Client: Which surface of the target does this binder cover?

Consultant: It covers a helix, an exposed strand edge and the C-terminal tail of an AsnC/Lrp ligand binding domain-containing transcription regulator from the TACK group. All structures and outcomes here are computed predictions, not measurements.

Client: The target sequence is MRAYVMLTTKPGTSMEVLKYIKEVCSLEGVVQADSVFGRFDAIVVVEVPSLEKLSEVVYKVIEKVPNVIHTETAIVLTGFKSEK

The starting minibinder, 86 residues long, is GGSGGKSAAERERERRYAIFKRNLPNLEKDLEAILAKYRALPVPSKKQMRELRRDADRAVAKYPPPFPNQRVRVVLEAEEADEARQ

Folding the sequences together gives this model.
């Protein structure tokens, strides 16, 4: 399953946080991490086998990354079509 | 046991997480039941997609995240009907 973890970081630390995530958290199911503009400072893409593992990555790994202030996790729900 | 390798604050975070984790199977069942209804449709309408989002957000809200600086929501990733086959 896939999720987007949006982060806010201490001012001026988003690139430091991103580097830490890419180097330290990549084995925890993090497949991509990027800086973003707007409400959040970074977005992390996580792919894991279960909701339980997702919760471990978000609440026990990402939450412990230095300078992370707030997380918002969007659980991706798939398997349907949509009108355009 | 004791707190040999963990602070009091870290132990409280683990307690709150353990409560949340115990609820995860119920959240999975709720989400799966919601999704099964909309996956049975060939192409959900915009109204049905809004209802799906509402239902999924309500299911997530029943099981609040461990700490107040954390939020959980759902994102719907649908495959668009391809080309002009409408």
């Amino acid at each position: 399953m896939r999720a987007y973890v949006m982060l806010t970081t201490k001012p001026g630390t988003s690139m430091e946080v991103l580097k830490y995530i890419k180097e330290v958290c990549s084995l925890e199911g993090v497949v991509q991490a990027d800086s973003v503009f707007g409400r959040f400072d970074a977005i992390v893409v996580v792919e894991v086998p279960s909701l339980e593992k997702l919760s471990e990555v978000v609440y026990k790994v990402i939450e412990k990354v230095p300078n992370v202030i707030h997380t918002e996790t969007a659980i991706v729900l798939t398997g349907f079509k949509s009108e355009k | 046991g004791g707190s040999g390798g963990k602070s009091a604050a870290e132990r409280e975070r683990e307690r709150r997480y353990a409560i949340f984790k115990r609820n995860l199977p119920n959240l999975e069942k709720d989400l799966e039941a919601i999704l099964a209804k909309y996956r049975a449709l060939p192409v959900p309408s915009k109204k049905q997609m809004r209802e799906l989002r509402r239902d999924a957000d309500r299911a997530v809200a029943k099981y609040p995240p461990p700490f107040p600086n954390q939020r959980v929501r759902v994102v719907l990733e649908a495959e668009e009907a391809d080309e002009a086959r409408q």

Taking the best design so far as the baseline, what does Y17F do in the binder's first helix?

Consultant: It scores above the start and becomes the baseline. Losing the hydroxyl removes hydrogen bonds to target S55 and the E56 backbone, but the ring still lies against S55, Y59 and K60, and now against E56. Packing seems to matter more here than those bonds.

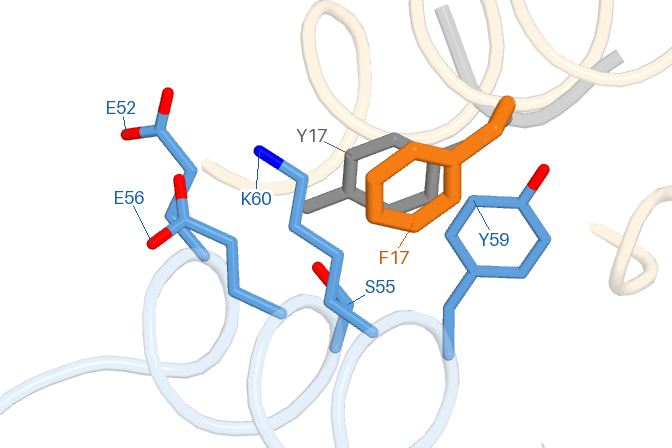
Binder Y17F, with the old side chain gray, the new one orange, and target E52, S55, E56, Y59 and K60 blue. The close-ups each come from a single predicted structure, whose polar contacts are dashed; the description keeps to bonds found in a majority of the models.

Client: What about L24M with P44L?

Consultant: The pair scores above the baseline and is kept. In the first helix, methionine retains leucine's contacts with target L51 and E52. The loop proline rested on target K81, whereas leucine meets F80 and forms backbone hydrogen bonds with K81 and E83. Gaining a backbone NH, which proline lacks, may help, though neither change is tested alone.

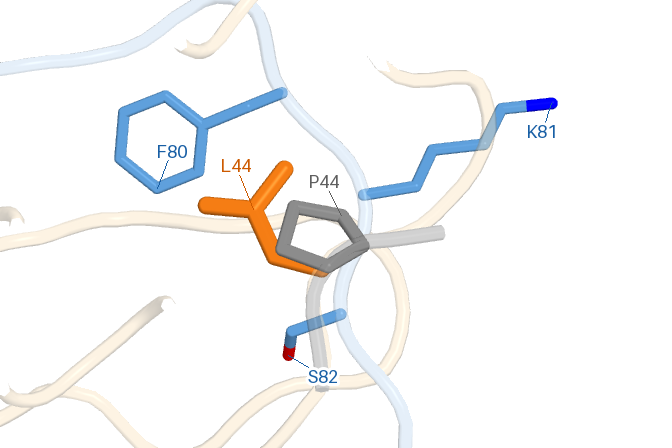
Binder P44L beside target F80, K81 and S82.

Client: And P25V with L35A, both in the first helix?

Consultant: This trial also scores above the baseline, so both carry forward. Valine settles against target E52, which proline only grazed, while alanine gives up target L77 but keeps F80. Removing a proline may steady the helix, but the credit cannot be divided.

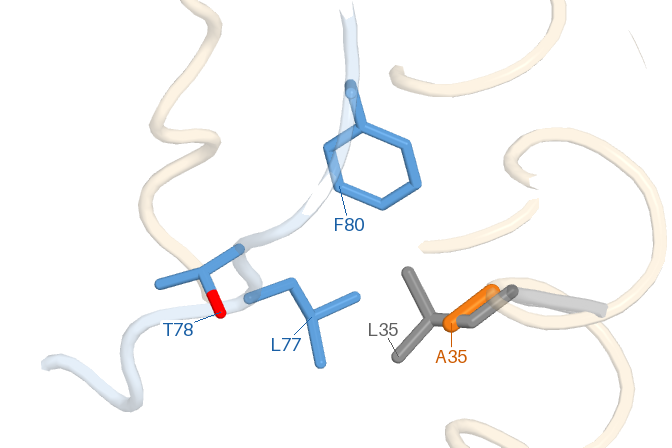
Binder L35A near target L77, T78 and F80.

Client: How do A35I and V72N fare?

Consultant: They score level with the baseline, which stays. Isoleucine trades target F80 for L77, and position 72 on the binder's strand only brushes the target before and after. Extra bulk at 35 brings no evident benefit in this pairing.

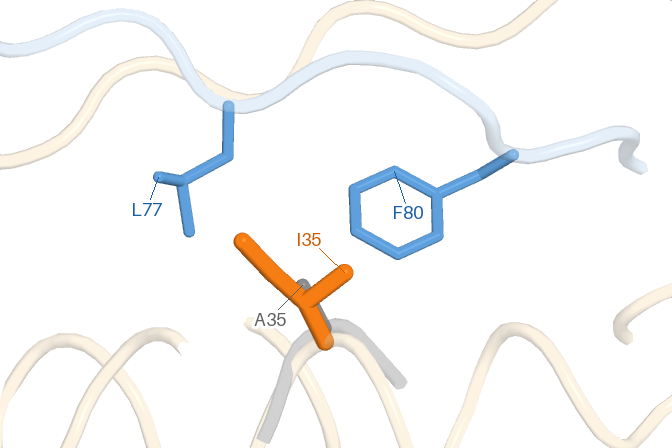
Binder A35I with target L77 and F80.

Client: What happens with P42G and L76V?

Consultant: The result is about even, and neither is kept. Loop position 42 stays at the fringe of target K81. On the strand, the shorter valine contacts target F80 instead of L77, and binder V74 loses L77 too. That shift between hydrophobic partners appears tolerated.

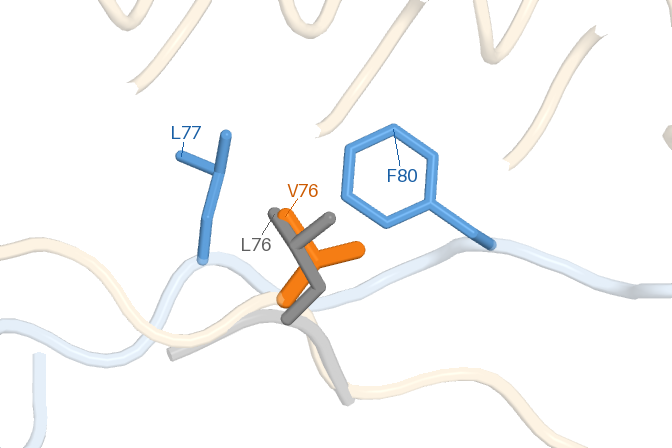
Binder L76V beside target L77 and F80.

Client: What about F17H together with E77A?

Consultant: They roughly tie with the baseline, so it stands. Histidine keeps target Y59 but loses S55 and E56. On the strand, alanine drops the salt bridge to target R2 and the contact with V76, while its backbone still pairs with L77. The contacts don't explain why these losses cost so little.

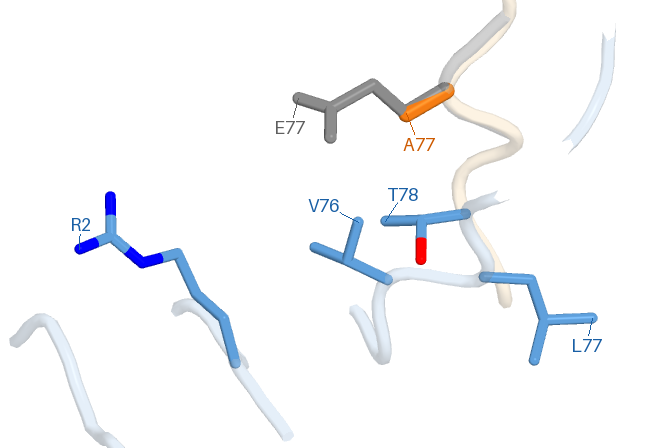
Binder E77A with target R2, V76, L77 and T78.

Client: And V25A with Y38W?

Consultant: This first-helix pair scores about the same and is set aside. Alanine largely withdraws from target E52, and tryptophan lies against F80 as tyrosine did. Valine's contact at 25 therefore looks dispensable.

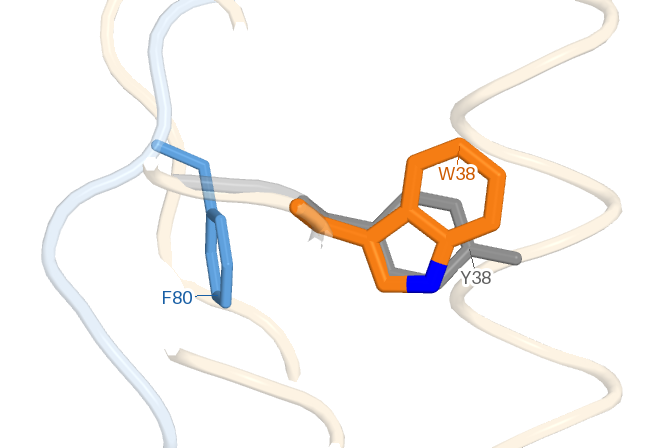
Binder Y38W beside target F80.

Client: What do F20Q and R85D do?

Consultant: They score on a par with the baseline and are not adopted. In the first helix, glutamine loses the ring's packing against target S55 and V58. Near the binder's end, aspartate turns a like-charge encounter with target K81 into a salt bridge. A loss and a gain may cancel, or both may be small.

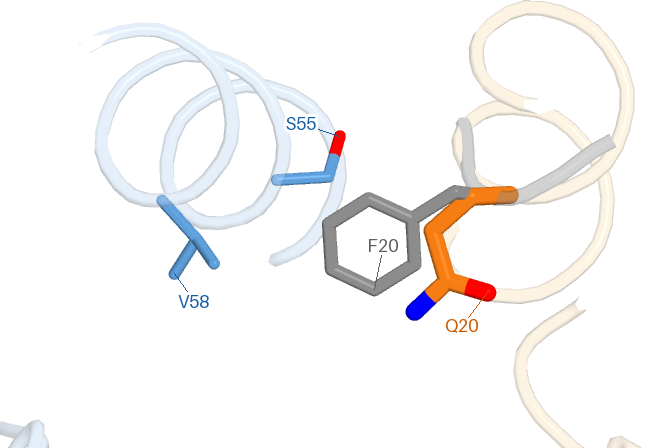
Binder F20Q near target S55 and V58.

Client: How about S45W with Q70W?

Consultant: There is no clear difference, so the baseline holds. Both original residues hardly reach the target. The loop tryptophan at 45 now meets target E83, and the strand tryptophan at 70 covers V58, Y59 and I62. Added contact does not guarantee stronger predicted binding.

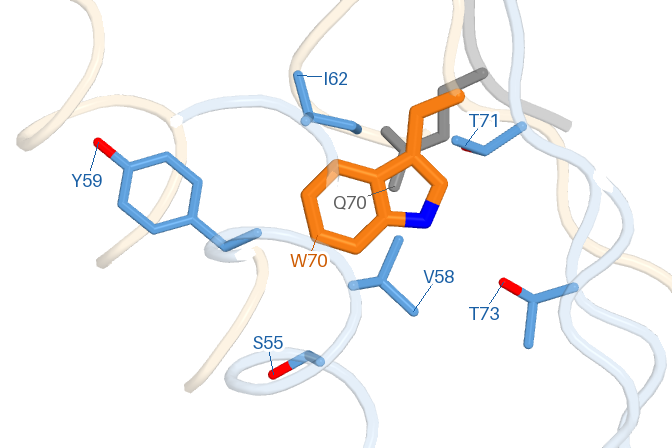
Binder Q70W with target S55, V58, Y59, I62, T71 and T73.

Client: And the loop changes P42Q and V43Y?

Consultant: They score level and are left out. Glutamine skims target K81 as proline did. Valine sat against target S82 and E83, which the larger tyrosine only brushes, so close packing there seems optional.

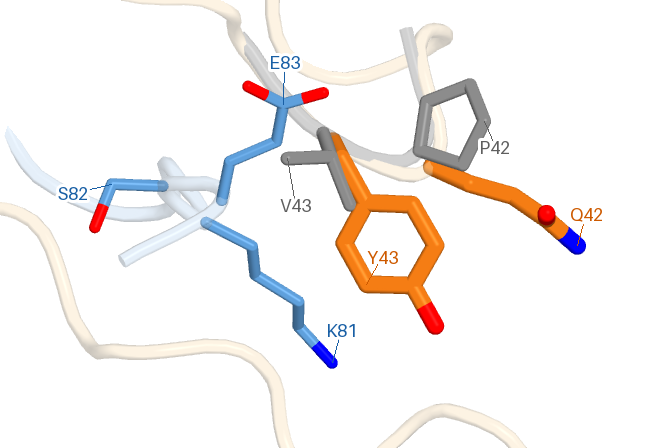
Binder V43Y and P42Q near target K81, S82 and E83.

Client: What comes of R39T with P42T?

Consultant: Another near tie leaves the baseline in place. In the first helix, threonine keeps target F80 but loses arginine's contact with G79 and its hydrogen bond to the T78 backbone. Binder E77 gains a hydrogen bond to target T78, possibly compensating. Position 42 remains peripheral.

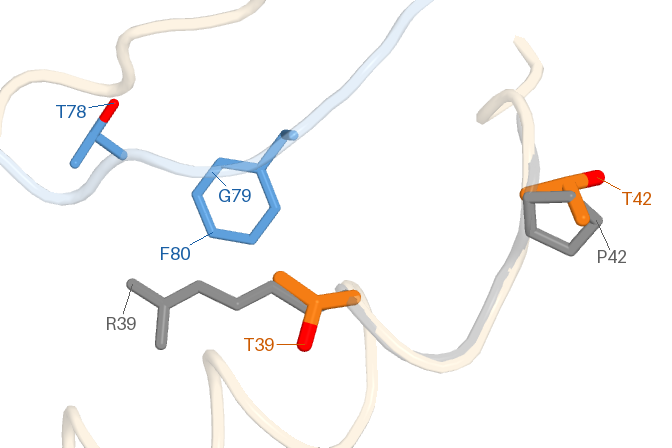
Binder R39T and P42T with target T78, G79 and F80.

Client: What does N69Q do alone?

Consultant: It scores much like the baseline and is not retained. The longer loop side chain moves its hydrogen bond from the target's I69 backbone to E63, keeping the H70 contact and backbone pairing with T71. One polar partner apparently substitutes for another.

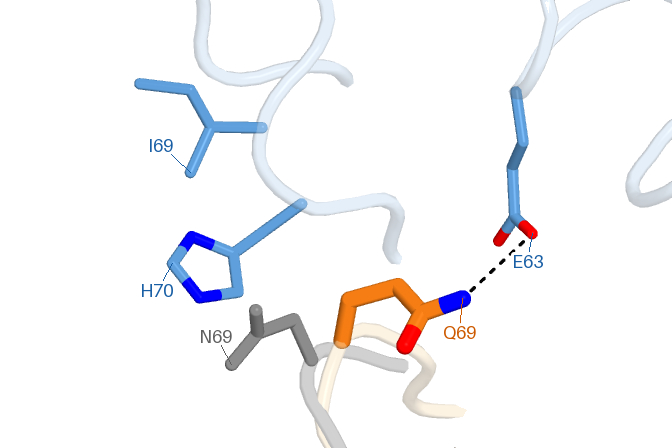
Binder N69Q beside target E63, I69 and H70.

Client: And F20V with L52F?

Consultant: That pair scores below the baseline and is dropped. Valine loses target V58 and scarcely reaches S55. In the second helix, phenylalanine adds target L77 to leucine's contact with F80. Since the F20Q trial lost similar packing without a drop, the missing ring is an incomplete explanation. Valine's poor fit to helices or the bulk at 52 could contribute.

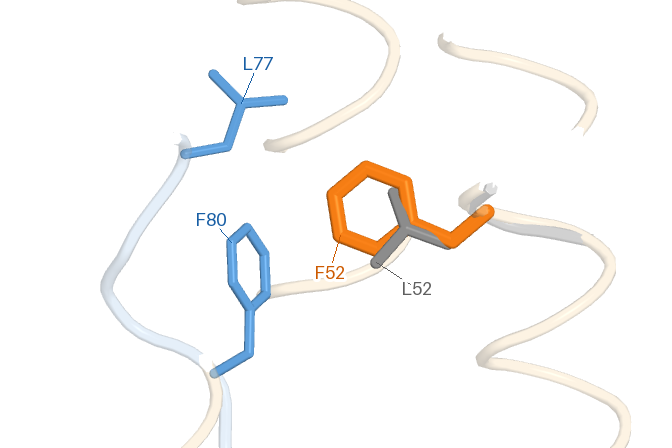
Binder L52F with target L77 and F80.

Client: How does V25A fare alongside V75I?

Consultant: The trial comes out even, and the baseline is unchanged. Alanine again retreats from target E52. Isoleucine keeps the strand's backbone bonds to target I75 and L77 and adds contacts with Y4, A74 and V76, without a net gain.

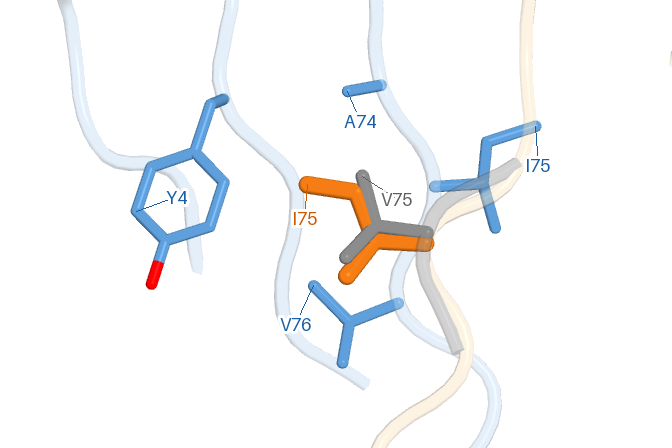
Binder V75I near target Y4, A74, I75 and V76.

Client: What about R73L on the strand?

Consultant: It scores about the same, so arginine stays. Leucine forfeits the salt bridge to target E72 but preserves the A74 contact and backbone bonds with T73 and I75. This single change suggests that the salt bridge adds little.

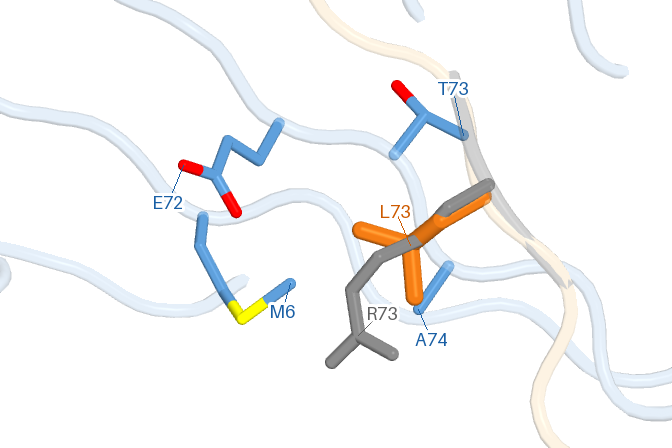
Binder R73L with target M6, E72, T73 and A74.

Client: And L27K with E77Y?

Consultant: Together they score below the baseline, and neither is kept. In the first helix, lysine gives up leucine's packing against target L51 and brings a charge near hydrophobic L51 and I75. Tyrosine loses target R2 and V76, as alanine did in the level E77A trial. That points toward L27K, although tyrosine's bulk could also matter.

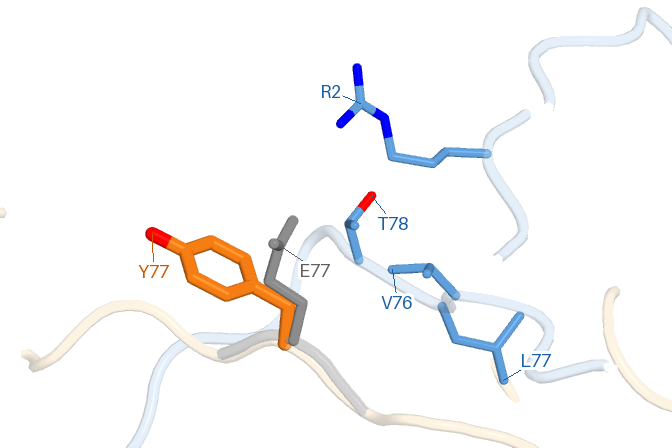
Binder E77Y beside target R2, V76, L77 and T78.

Client: Which design is best overall?

Consultant: The variant carrying Y17F, L24M, P25V, L35A and P44L scores far above the start, with a confidently predicted interface. Its sequence is GGSGGKSAAERERERRFAIFKRNMVNLEKDLEAIAAKYRALPVLSKKQMRELRRDADRAVAKYPPPFPNQRVRVVLEAEEADEARQ

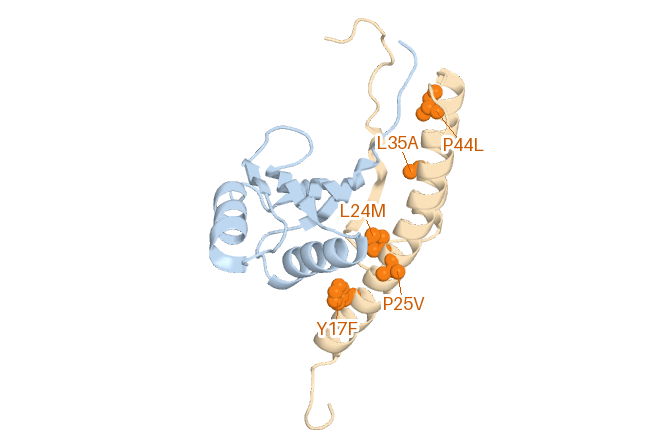
The whole complex, with the target pale blue, the binder pale orange and side chains that differ from the start as orange spheres.

Client: So what does this target want from a binder?

Consultant: The predictions favor a strand whose backbone, at binder positions 71, 73, 75 and 77, pairs with the target's edge from T71 to L77. The salt bridges along it appear optional.

Against the target helix, they favor a mostly hydrophobic face: phenylalanine over tyrosine at binder 17, phenylalanine at 20, and methionine at 24 and leucine at 27 over target L51. Along the tail, binder A35, Y38, L44 and L52 gather around target F80, with the backbone at 44 free to hydrogen bond.

Judging from paired changes only, it seems prudent to avoid proline at binder 25 and 44, F20V with L52F, and L27K with E77Y. Larger side chains that merely add contact show no predicted advantage.